# Tuning a nanobody against a Bdellovibrio SmpA/OmlA domain protein

A tyrosine on a strand near the target's C-terminus is the landmark of this site, since all three CDRs of the starting nanobody touch it. The target is a lipoprotein SmpA/OmlA domain-containing protein from Bdellovibrio, possibly just one domain of it. Every structure and verdict here comes from computation, with no measured affinity behind it.

Target: MLKTLSAVILSAGLTLSLPASADGFAATFKAKYLPKKLASVTPGKTTKAEVTKLLGKPLKTENKDTLLFYKTGSLDYDTTIEIKDGKVQSFYHRIPEGNVHLKDVQALLPEDAQKDESEVGHGEGTETQIEHDGVRLAVKNTKTSPIVSYFESAKP

Starting nanobody: EVQLQASGGGLVQPGGSLRLSCAASGIDLSDTFSSWYRQAPGKQREVVATIIGPFRSFYQDSVEGRFTISRDMAKNTVYLQMNSLKPEDTAVYFCNAGSFSDADADYWGQGTQVTVSS

This is the structural model for those sequences.
Amino acid sequence: MLKTLSAVILSAGLTLSLPASADGFAATFKAKYLPKKLASVTPGKTTKAEVTKLLGKPLKTENKDTLLFYKTGSLDYDTTIEIKDGKVQSFYHRIPEGNVHLKDVQALLPEDAQKDESEVGHGEGTETQIEHDGVRLAVKNTKTSPIVSYFESAKP
Amino acid sequence: EVQLQASGGGLVQPGGSLRLSCAASGIDLSDTFSSWYRQAPGKQREVVATIIGPFRSFYQDSVEGRFTISRDMAKNTVYLQMNSLKPEDTAVYFCNAGSFSDADADYWGQGTQVTVSS
Repeated sequence: MLKTLSAVILSAGLTLSLPASADGFAATFKAKYLPKKLASVTPGKTTKAEVTKLLGKPLKTENKDTLLFYKTGSLDYDTTIEIKDGKVQSFYHRIPEGNVHLKDVQALLPEDAQKDESEVGHGEGTETQIEHDGVRLAVKNTKTSPIVSYFESAKP
Repeated sequence: EVQLQASGGGLVQPGGSLRLSCAASGIDLSDTFSSWYRQAPGKQREVVATIIGPFRSFYQDSVEGRFTISRDMAKNTVYLQMNSLKPEDTAVYFCNAGSFSDADADYWGQGTQVTVSS
């Protein structure tokens, strides 16, 4: 019993637990920290028509209607969506100060991305970044602890 | 009071380079999306480049590959590096900032003249 059940669980794929990579960092971060309307927005896949259905008419557009500005959370223009060839190329979300701390994110990163994060020291100016799996996060130092100030998801 | 101070314009020969600066006071550029606009004589003002937060820059097709928008948060300043300048780039250049936190925010610097001529 012990031998057979343990082997089947570990080796059979319940490696269907695959999904450390399939439920990876991007999906987990969006589900946990972004407004829920943004959870299904997937660069390279979501169409402009689907964005309009999810978010409505943009509050503002720029760059010949290829940059669409929305309010999805608490700030007036906290979400920007770039459209290319009728699909989302990237989107950006401004995260309110203090909602997400660097330490909250570090536990979500896989081992090799955590190594990359430790090498991302200070970048340009006052912000540094974490980049993993088509997601970029800006990290801003504060008086107490580093916070995540921006989320970006982009087509690879 | 929010102020944007644009500088760095001048006269340059075709193929030359200039770096424009837009220093901000009264607003933290980390909470903004910033743009450079230009207006040539007899033409409408047009967006040249936009930077959204720390990551992404967008460019008018005619300047992509030649111009780079960037920012230095320690100096609270947005830059436009302009390389391989052409006579068609001759214009008054303006910096602009909007705020993620305030939909009514629309701040403009005074213009700085760029002239590309032999």

Numbering runs sequentially along each chain, without an antibody scheme, which makes that target tyrosine Y150. Each mutant is built from and compared with the working design, meaning the best so far. Swaps are always in the binder and carry forward only when the mutant improves on that design.

## D28→N, F33→Y and G53→Q

In CDR1, D28 forms a salt bridge with target K140, and F33 rests against target F69 and Y77. In CDR2, G53 grazes target Y150. The combination is predicted to be damaging.

Y33 adds a hydrogen bond to target K60 and Q53 leans on Y150, but N28 has no steady partner. The nanobody shifts, and its framework R71 loses a salt bridge to target E127. The lost charge pairs may outweigh the gains, though no single swap can be blamed.

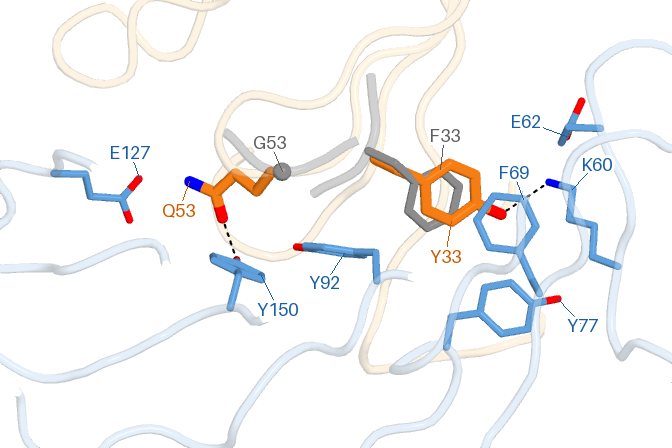
F33→Y and G53→Q near target K60, F69, Y77 and Y150, with old side chains gray, new ones orange and target residues blue. Throughout, dashed lines are the polar contacts of just the one model drawn; the text follows the consensus of the predictions, so the two can differ.

## F55→R

F55 in CDR2 lies across target strand residues Q129, R136, L137, A138 and E152. Arginine here is predicted to be damaging.

R55 only brushes the target, and the binder moves, losing its D28 salt bridge and the contact of its P54 with target A138. In this pose, the flat ring probably covers the patch better than a flexible, charged chain can.

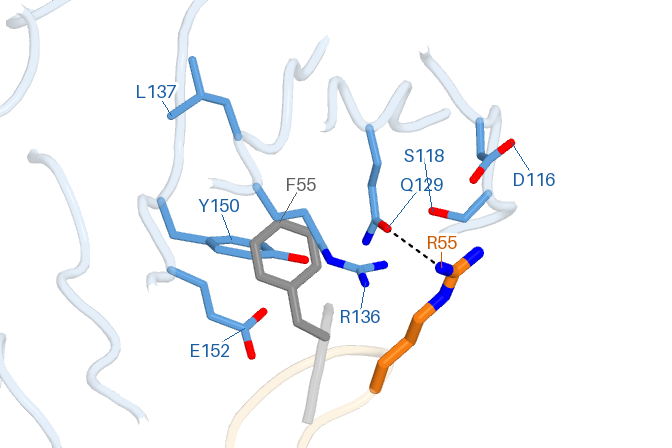
F55→R beside target Q129, R136, L137 and E152.

## P54→A, F55→Y and R56→P

These CDR2 swaps replace F55 and both neighbors. P54 sits against target A138 and Y150, while R56 hydrogen-bonds to target Y92 and pairs with target E152. The mutant is predicted to be severely damaging.

The binder can no longer be placed reliably, so there are no new contacts to interpret. Moving a proline may distort the loop, but the three effects cannot be separated.

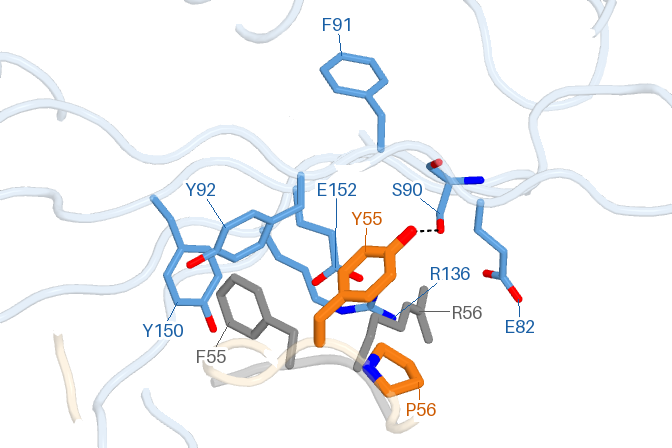
F55→Y and R56→P with target Y92, R136, Y150 and E152.

## S30→G

S30 in CDR1 hydrogen-bonds through its backbone to target Y150. Removing its side chain is predicted to be tolerated, with no real change.

Glycine makes the same bond, which likely explains why serine is dispensable. Elsewhere, binder T50 gains a hydrogen bond to target E62 while binder R56 loses one to target Y92.

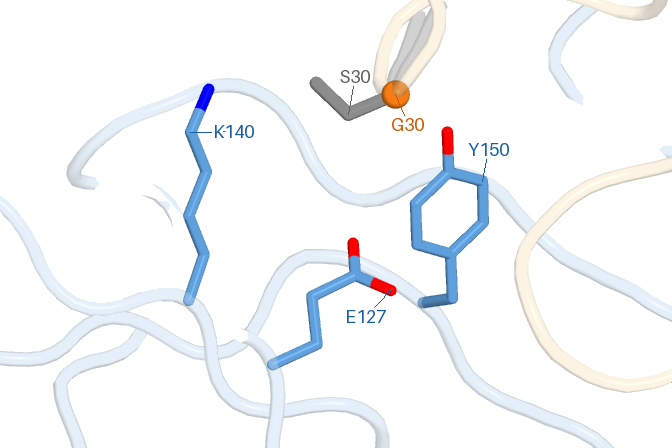
S30→G near target E127, K140 and Y150.

## F55→K

Lysine replaces the CDR2 ring that covers the target strands around R136 and A138. This swap is predicted to be damaging.

K55 finds a salt bridge with target D116 but sits near the positive R136. The pose changes, and binder D28 and D31 both lose their salt bridges. One new charge pair seems poor compensation for unsettling this arrangement.

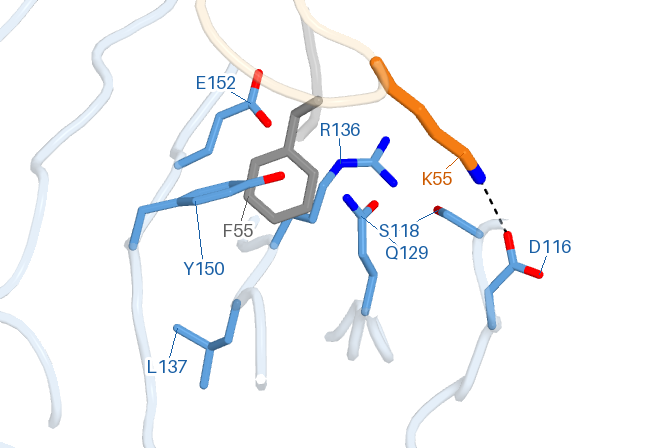
F55→K with target D116, Q129 and R136.

## A103→L

A103 in CDR3 nestles against target loop residues D76 and Y77, with a backbone hydrogen bond to D76. Enlarging it is predicted to be damaging.

Leucine reaches target L59, and its backbone bond switches to Y77. Meanwhile binder F100 loses its own backbone bond to Y77, and binder R71 loses its salt bridge. The extra bulk may pull CDR3 out of alignment with the target loop.

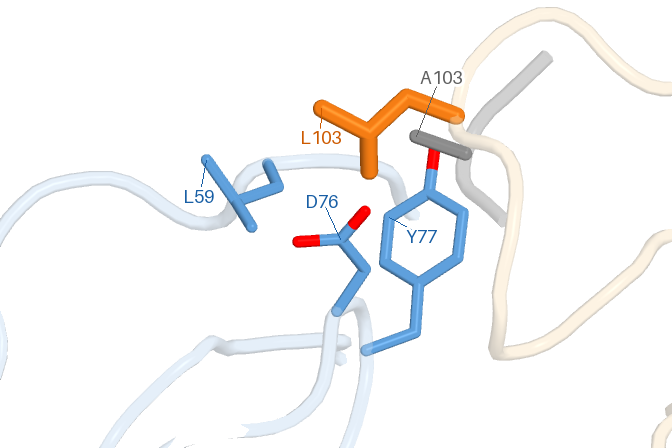
A103→L beside target L59, D76 and Y77.

## R56→K, G98→R and F100→I

R56 contacts target Y92 and E152, close to the like charge of target R136. In CDR3, G98 has no steady partner, while F100 touches target Y77, R94 and Y150 and pairs its backbone with that of target D76 and Y77. Together the swaps are predicted to be advantageous, and all three enter the working design.

In a shifted pose, K56 forms a salt bridge with target E82, and R98 lies along target K60 and Y77 despite the lysine's positive charge. I100 keeps the backbone pairing and the R94 contact. Binder D28 and R71 lose their salt bridges, so those are evidently not essential. Filling the space at position 98 may help, but no swap is tested alone here.

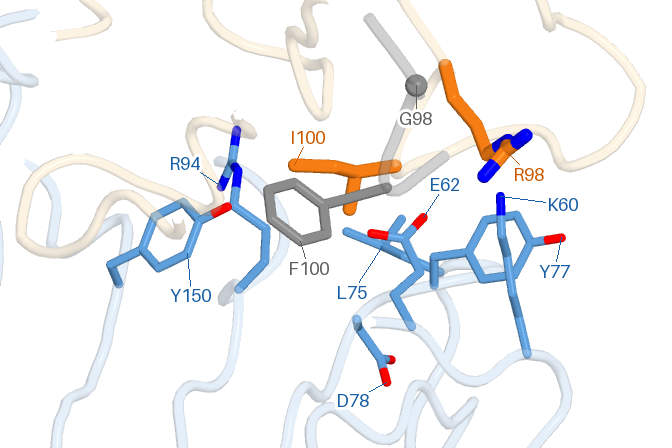
F100→I and G98→R among target K60, Y77, R94 and Y150.

## I52→S

I52 in CDR2 now presses against target T80 and Y92, and its backbone bonds to target Y150. Serine is predicted to be damaging.

S52 still touches Y92 and makes a backbone hydrogen bond to it, but the T80 contact disappears, and binder F55 leaves target Q129. This stretch of sheet probably favors nonpolar bulk that serine cannot supply.

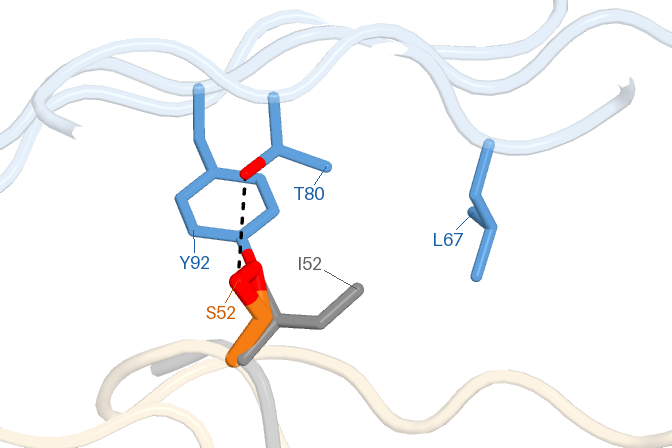
I52→S with target L67, T80 and Y92.

## F33→I

The ring of F33 in CDR1 meets two target aromatics, F69 and Y77. Swapping it for isoleucine is predicted to be advantageous, so I33 joins the working design.

The partners at position 33 stay the same, and the gains appear nearby. Binder framework V47 settles against target E62 and N63, and binder T50 hydrogen-bonds to E62. A more compact side chain plausibly lets this face of the nanobody sit closer.

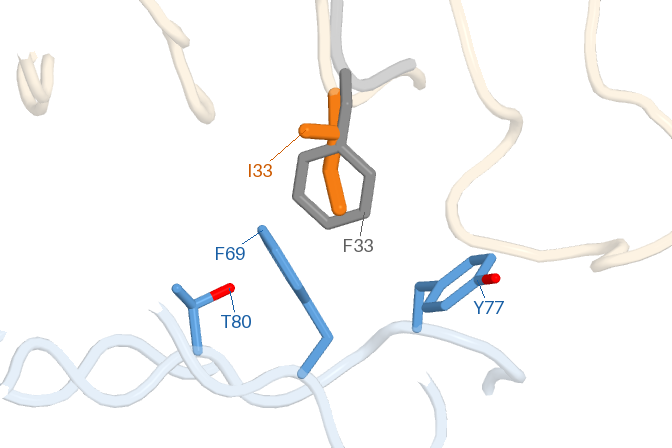
F33→I next to target F69, Y77 and T80.

## F55→R in the I33 background

F55 now touches target Y92, V120, R136, L137, A138, Y150 and E152, with a backbone bond to target H122. Arginine is predicted to be tolerated this time, though it brings no gain and phenylalanine stays.

R55 retains only the V120 contact, while binder T50 meets target L67 and binder K56 meets E152. Those additions hardly explain why so much packing can go. Perhaps the remodelled interface depends less on this one residue.

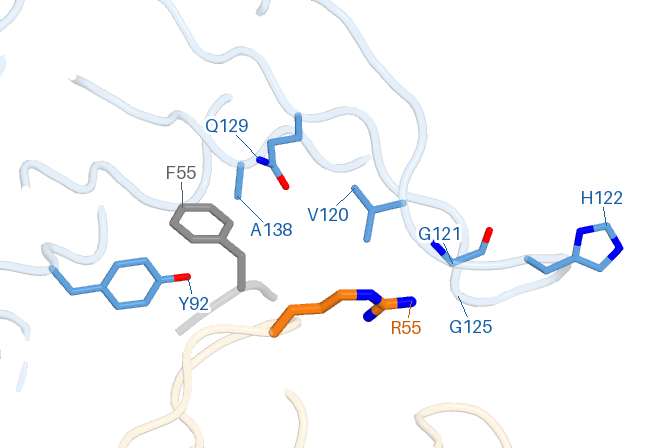
F55→R near target Y92, V120, H122 and A138.

## I33→L

I33, seated against target F69 and Y77, gives way to its isomer. The change is predicted to be damaging.

Leucine touches both rings too, but binder R98 no longer rests on target K60. The contacts say little more. Isoleucine's branch close to the backbone may simply fit better, since the two residues are similar in size and hydrophobicity.

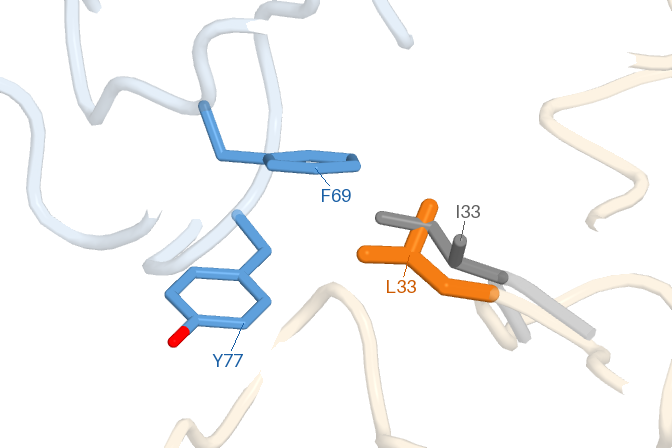
I33→L beside target F69 and Y77.

## G53→S

G53 in CDR2 makes only glancing contact with target Y150. The prediction is that serine is tolerated, leaving the design about level.

S53 lies more fully against Y150, the backbone of binder I52 bonds to that tyrosine, and binder K56 bonds to target Y92. There appears to be room for a small side chain, though the added contacts yield no clear benefit.

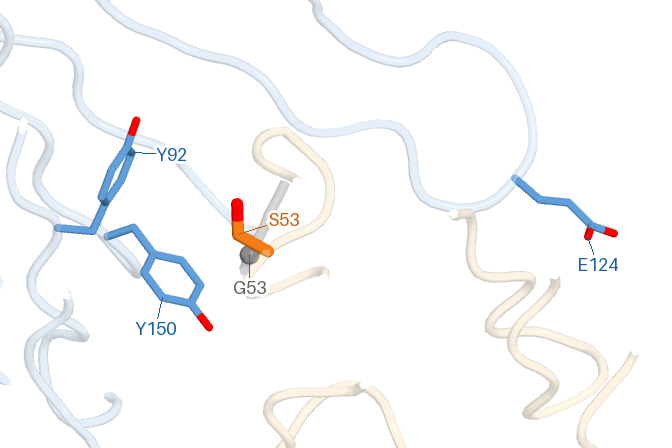
G53→S with target Y92, E124 and Y150.

## D31→W, Y59→D and S99→T

D31 in CDR1 pairs with target R94, near the like charge of target E97. Y59 in CDR2 makes a backbone bond to target N63, and S99 in CDR3 skims target Y77. This mutant is predicted to be heavily damaging.

W31 lies on target R94 and Y150 without the salt bridge, D59 has no lasting contact, and T99 just reaches target K60. The binder shifts, making some new contacts but pulling its framework Y37 and V47 off target E62. Losing both the charge pair and the framework support is a plausible cause, with each swap's share unknown.

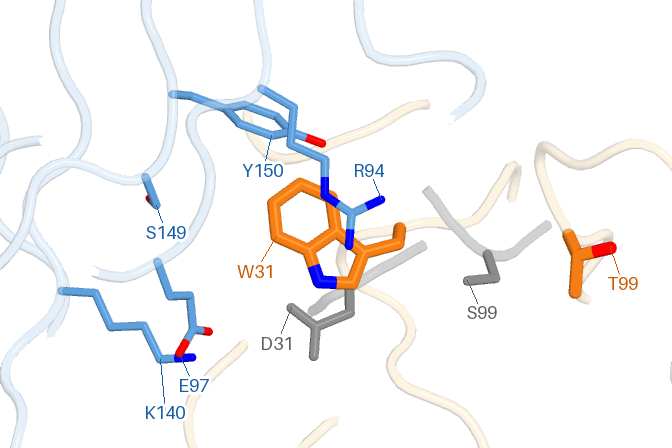
D31→W and S99→T with target R94, E97 and Y150.

## K56→R

K56 leans on target Y92 and bonds through its backbone to target H122. Restoring the original arginine is predicted to be tolerated, with no net effect, so lysine remains.

R56 keeps the Y92 contact and regains the salt bridge to target E152, but also approaches target R136. Attraction and repulsion may roughly cancel. This suggests the earlier triple swap owes more to its CDR3 changes, although the background now differs.

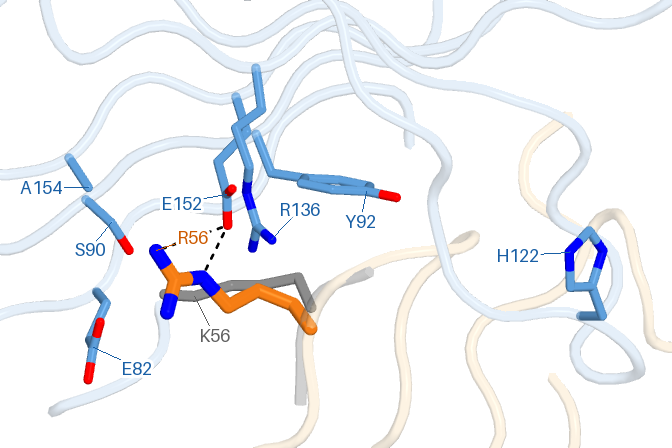
K56→R among target Y92, H122, R136 and E152.

## S101→A

S101 in CDR3 sits at the fringe of target L75 and D76. Alanine is predicted to be tolerated and essentially neutral.

It makes the same faint contacts, so the hydroxyl probably contributes little. Binder Y59 loses its backbone bond to target N63 at no evident cost.

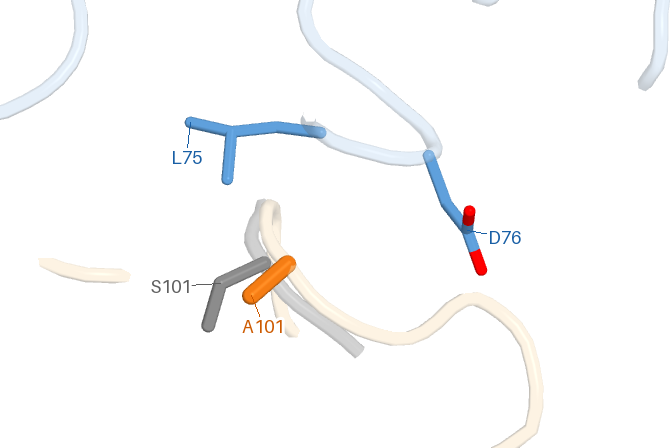
S101→A near target L75 and D76.

## I33→S, G53→H and P54→A

I33 contacts target F69 and Y77, G53 grazes target Y150, and P54 fits among target V120, E127, A138 and Y150. Changing all three is predicted to be strongly damaging.

H53 rests on Y150, but S33 and A54 scarcely reach the target, and binder T50 and Y59 lose their hydrogen bonds. Shrinking two nonpolar contacts at once is the likely problem, though histidine may contribute.

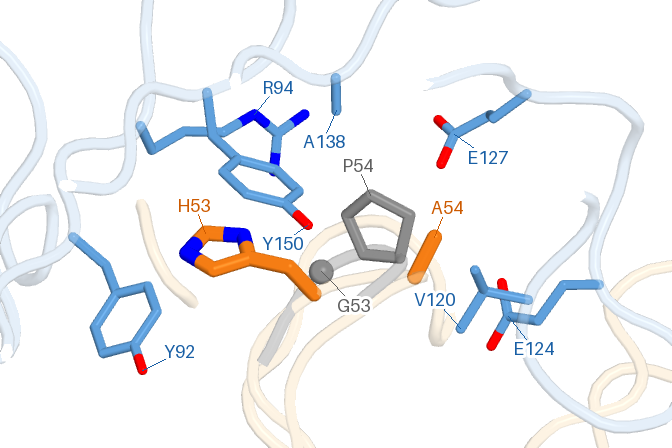
P54→A and G53→H with target V120, E127, A138 and Y150.

## S57→H

S57 in CDR2 lightly brushes target H122. Histidine is predicted to be tolerated, performing much like serine.

H57 finds no consistent partner, which suggests a peripheral position. Binder F55 slips off target Y150 and binder Y59 loses its bond to target N63, apparently without consequence.

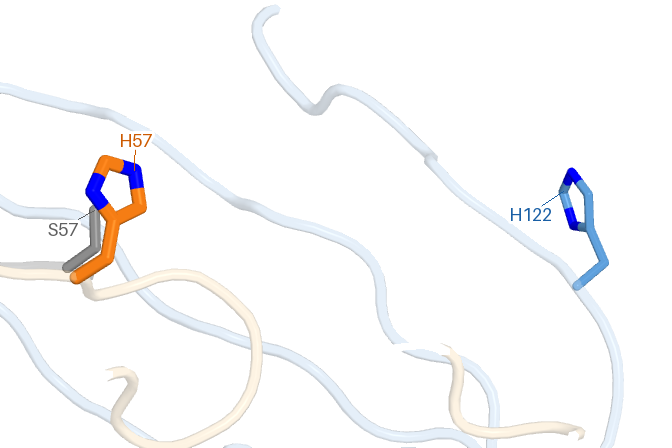
S57→H beside target H122.

## I100→D

I100 in CDR3 is tucked against target L75, R94 and Y150, its backbone paired with target D76 and Y77. Aspartate is predicted to be damaging.

D100 gains a salt bridge to R94 and lies against Y77, but gives up L75, Y150 and the backbone bond to D76. Binder D31 already pairs with R94 in the working design, so a second acid may not repay the lost packing and the cost of shedding water.

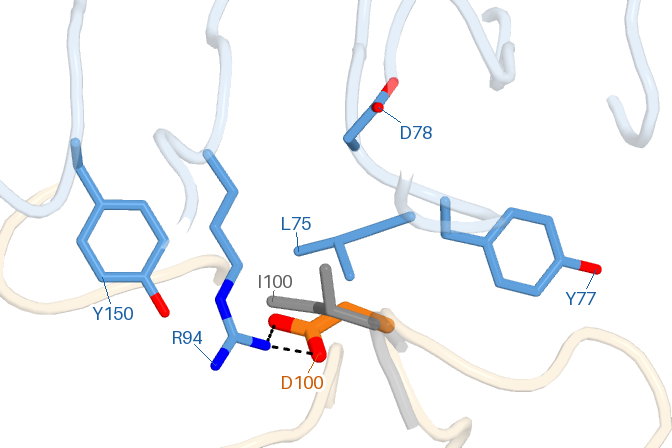
I100→D among target L75, Y77, R94 and Y150.

## What this target wants from a binder

The best design overall carries F33→I, R56→K, G98→R and F100→I. It is predicted to be far better than the start, with a confidently modelled interface.

Final nanobody: EVQLQASGGGLVQPGGSLRLSCAASGIDLSDTISSWYRQAPGKQREVVATIIGPFKSFYQDSVEGRFTISRDMAKNTVYLQMNSLKPEDTAVYFCNARSISDADADYWGQGTQVTVSS

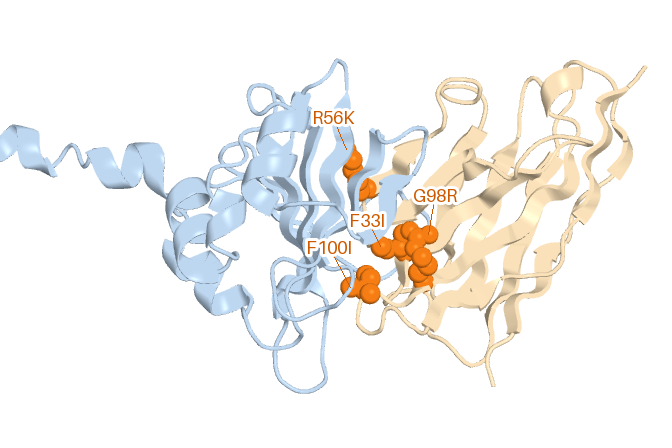
The whole final complex, with the target pale blue, the binder pale orange and the side chains that differ from the start as orange spheres.

The predictions favor well-fitted nonpolar side chains. Binder position 33 does best with isoleucine against target F69 and Y77, ahead of phenylalanine and leucine. Isoleucine also beats serine at binder position 52, over target T80, and aspartate at position 100, beside target L75, R94 and Y150. Binder P54 and F55 cover the region around target A138 and Y150, although the need for that phenylalanine depends on the background.

Around this core, the favored design pairs the CDR3 backbone with target D76 and Y77 and keeps a small alanine at binder position 103. Binder D31 supplies an acid for target R94, while binder Y37, T50 and R98 converge on target E62, the arginine through a salt bridge. Position 56 accepts lysine or arginine, and positions 30, 53, 57 and 101 each tolerate the single swap tried.

The predictions argue against leucine at 103, against stripping nonpolar bulk from 33, 52 and 54, and against rebuilding the CDR2 tip around a relocated proline, though some of that evidence comes from combined swaps. They also disfavor trading fitted packing for a new salt bridge, as with lysine at 55 or aspartate at 100.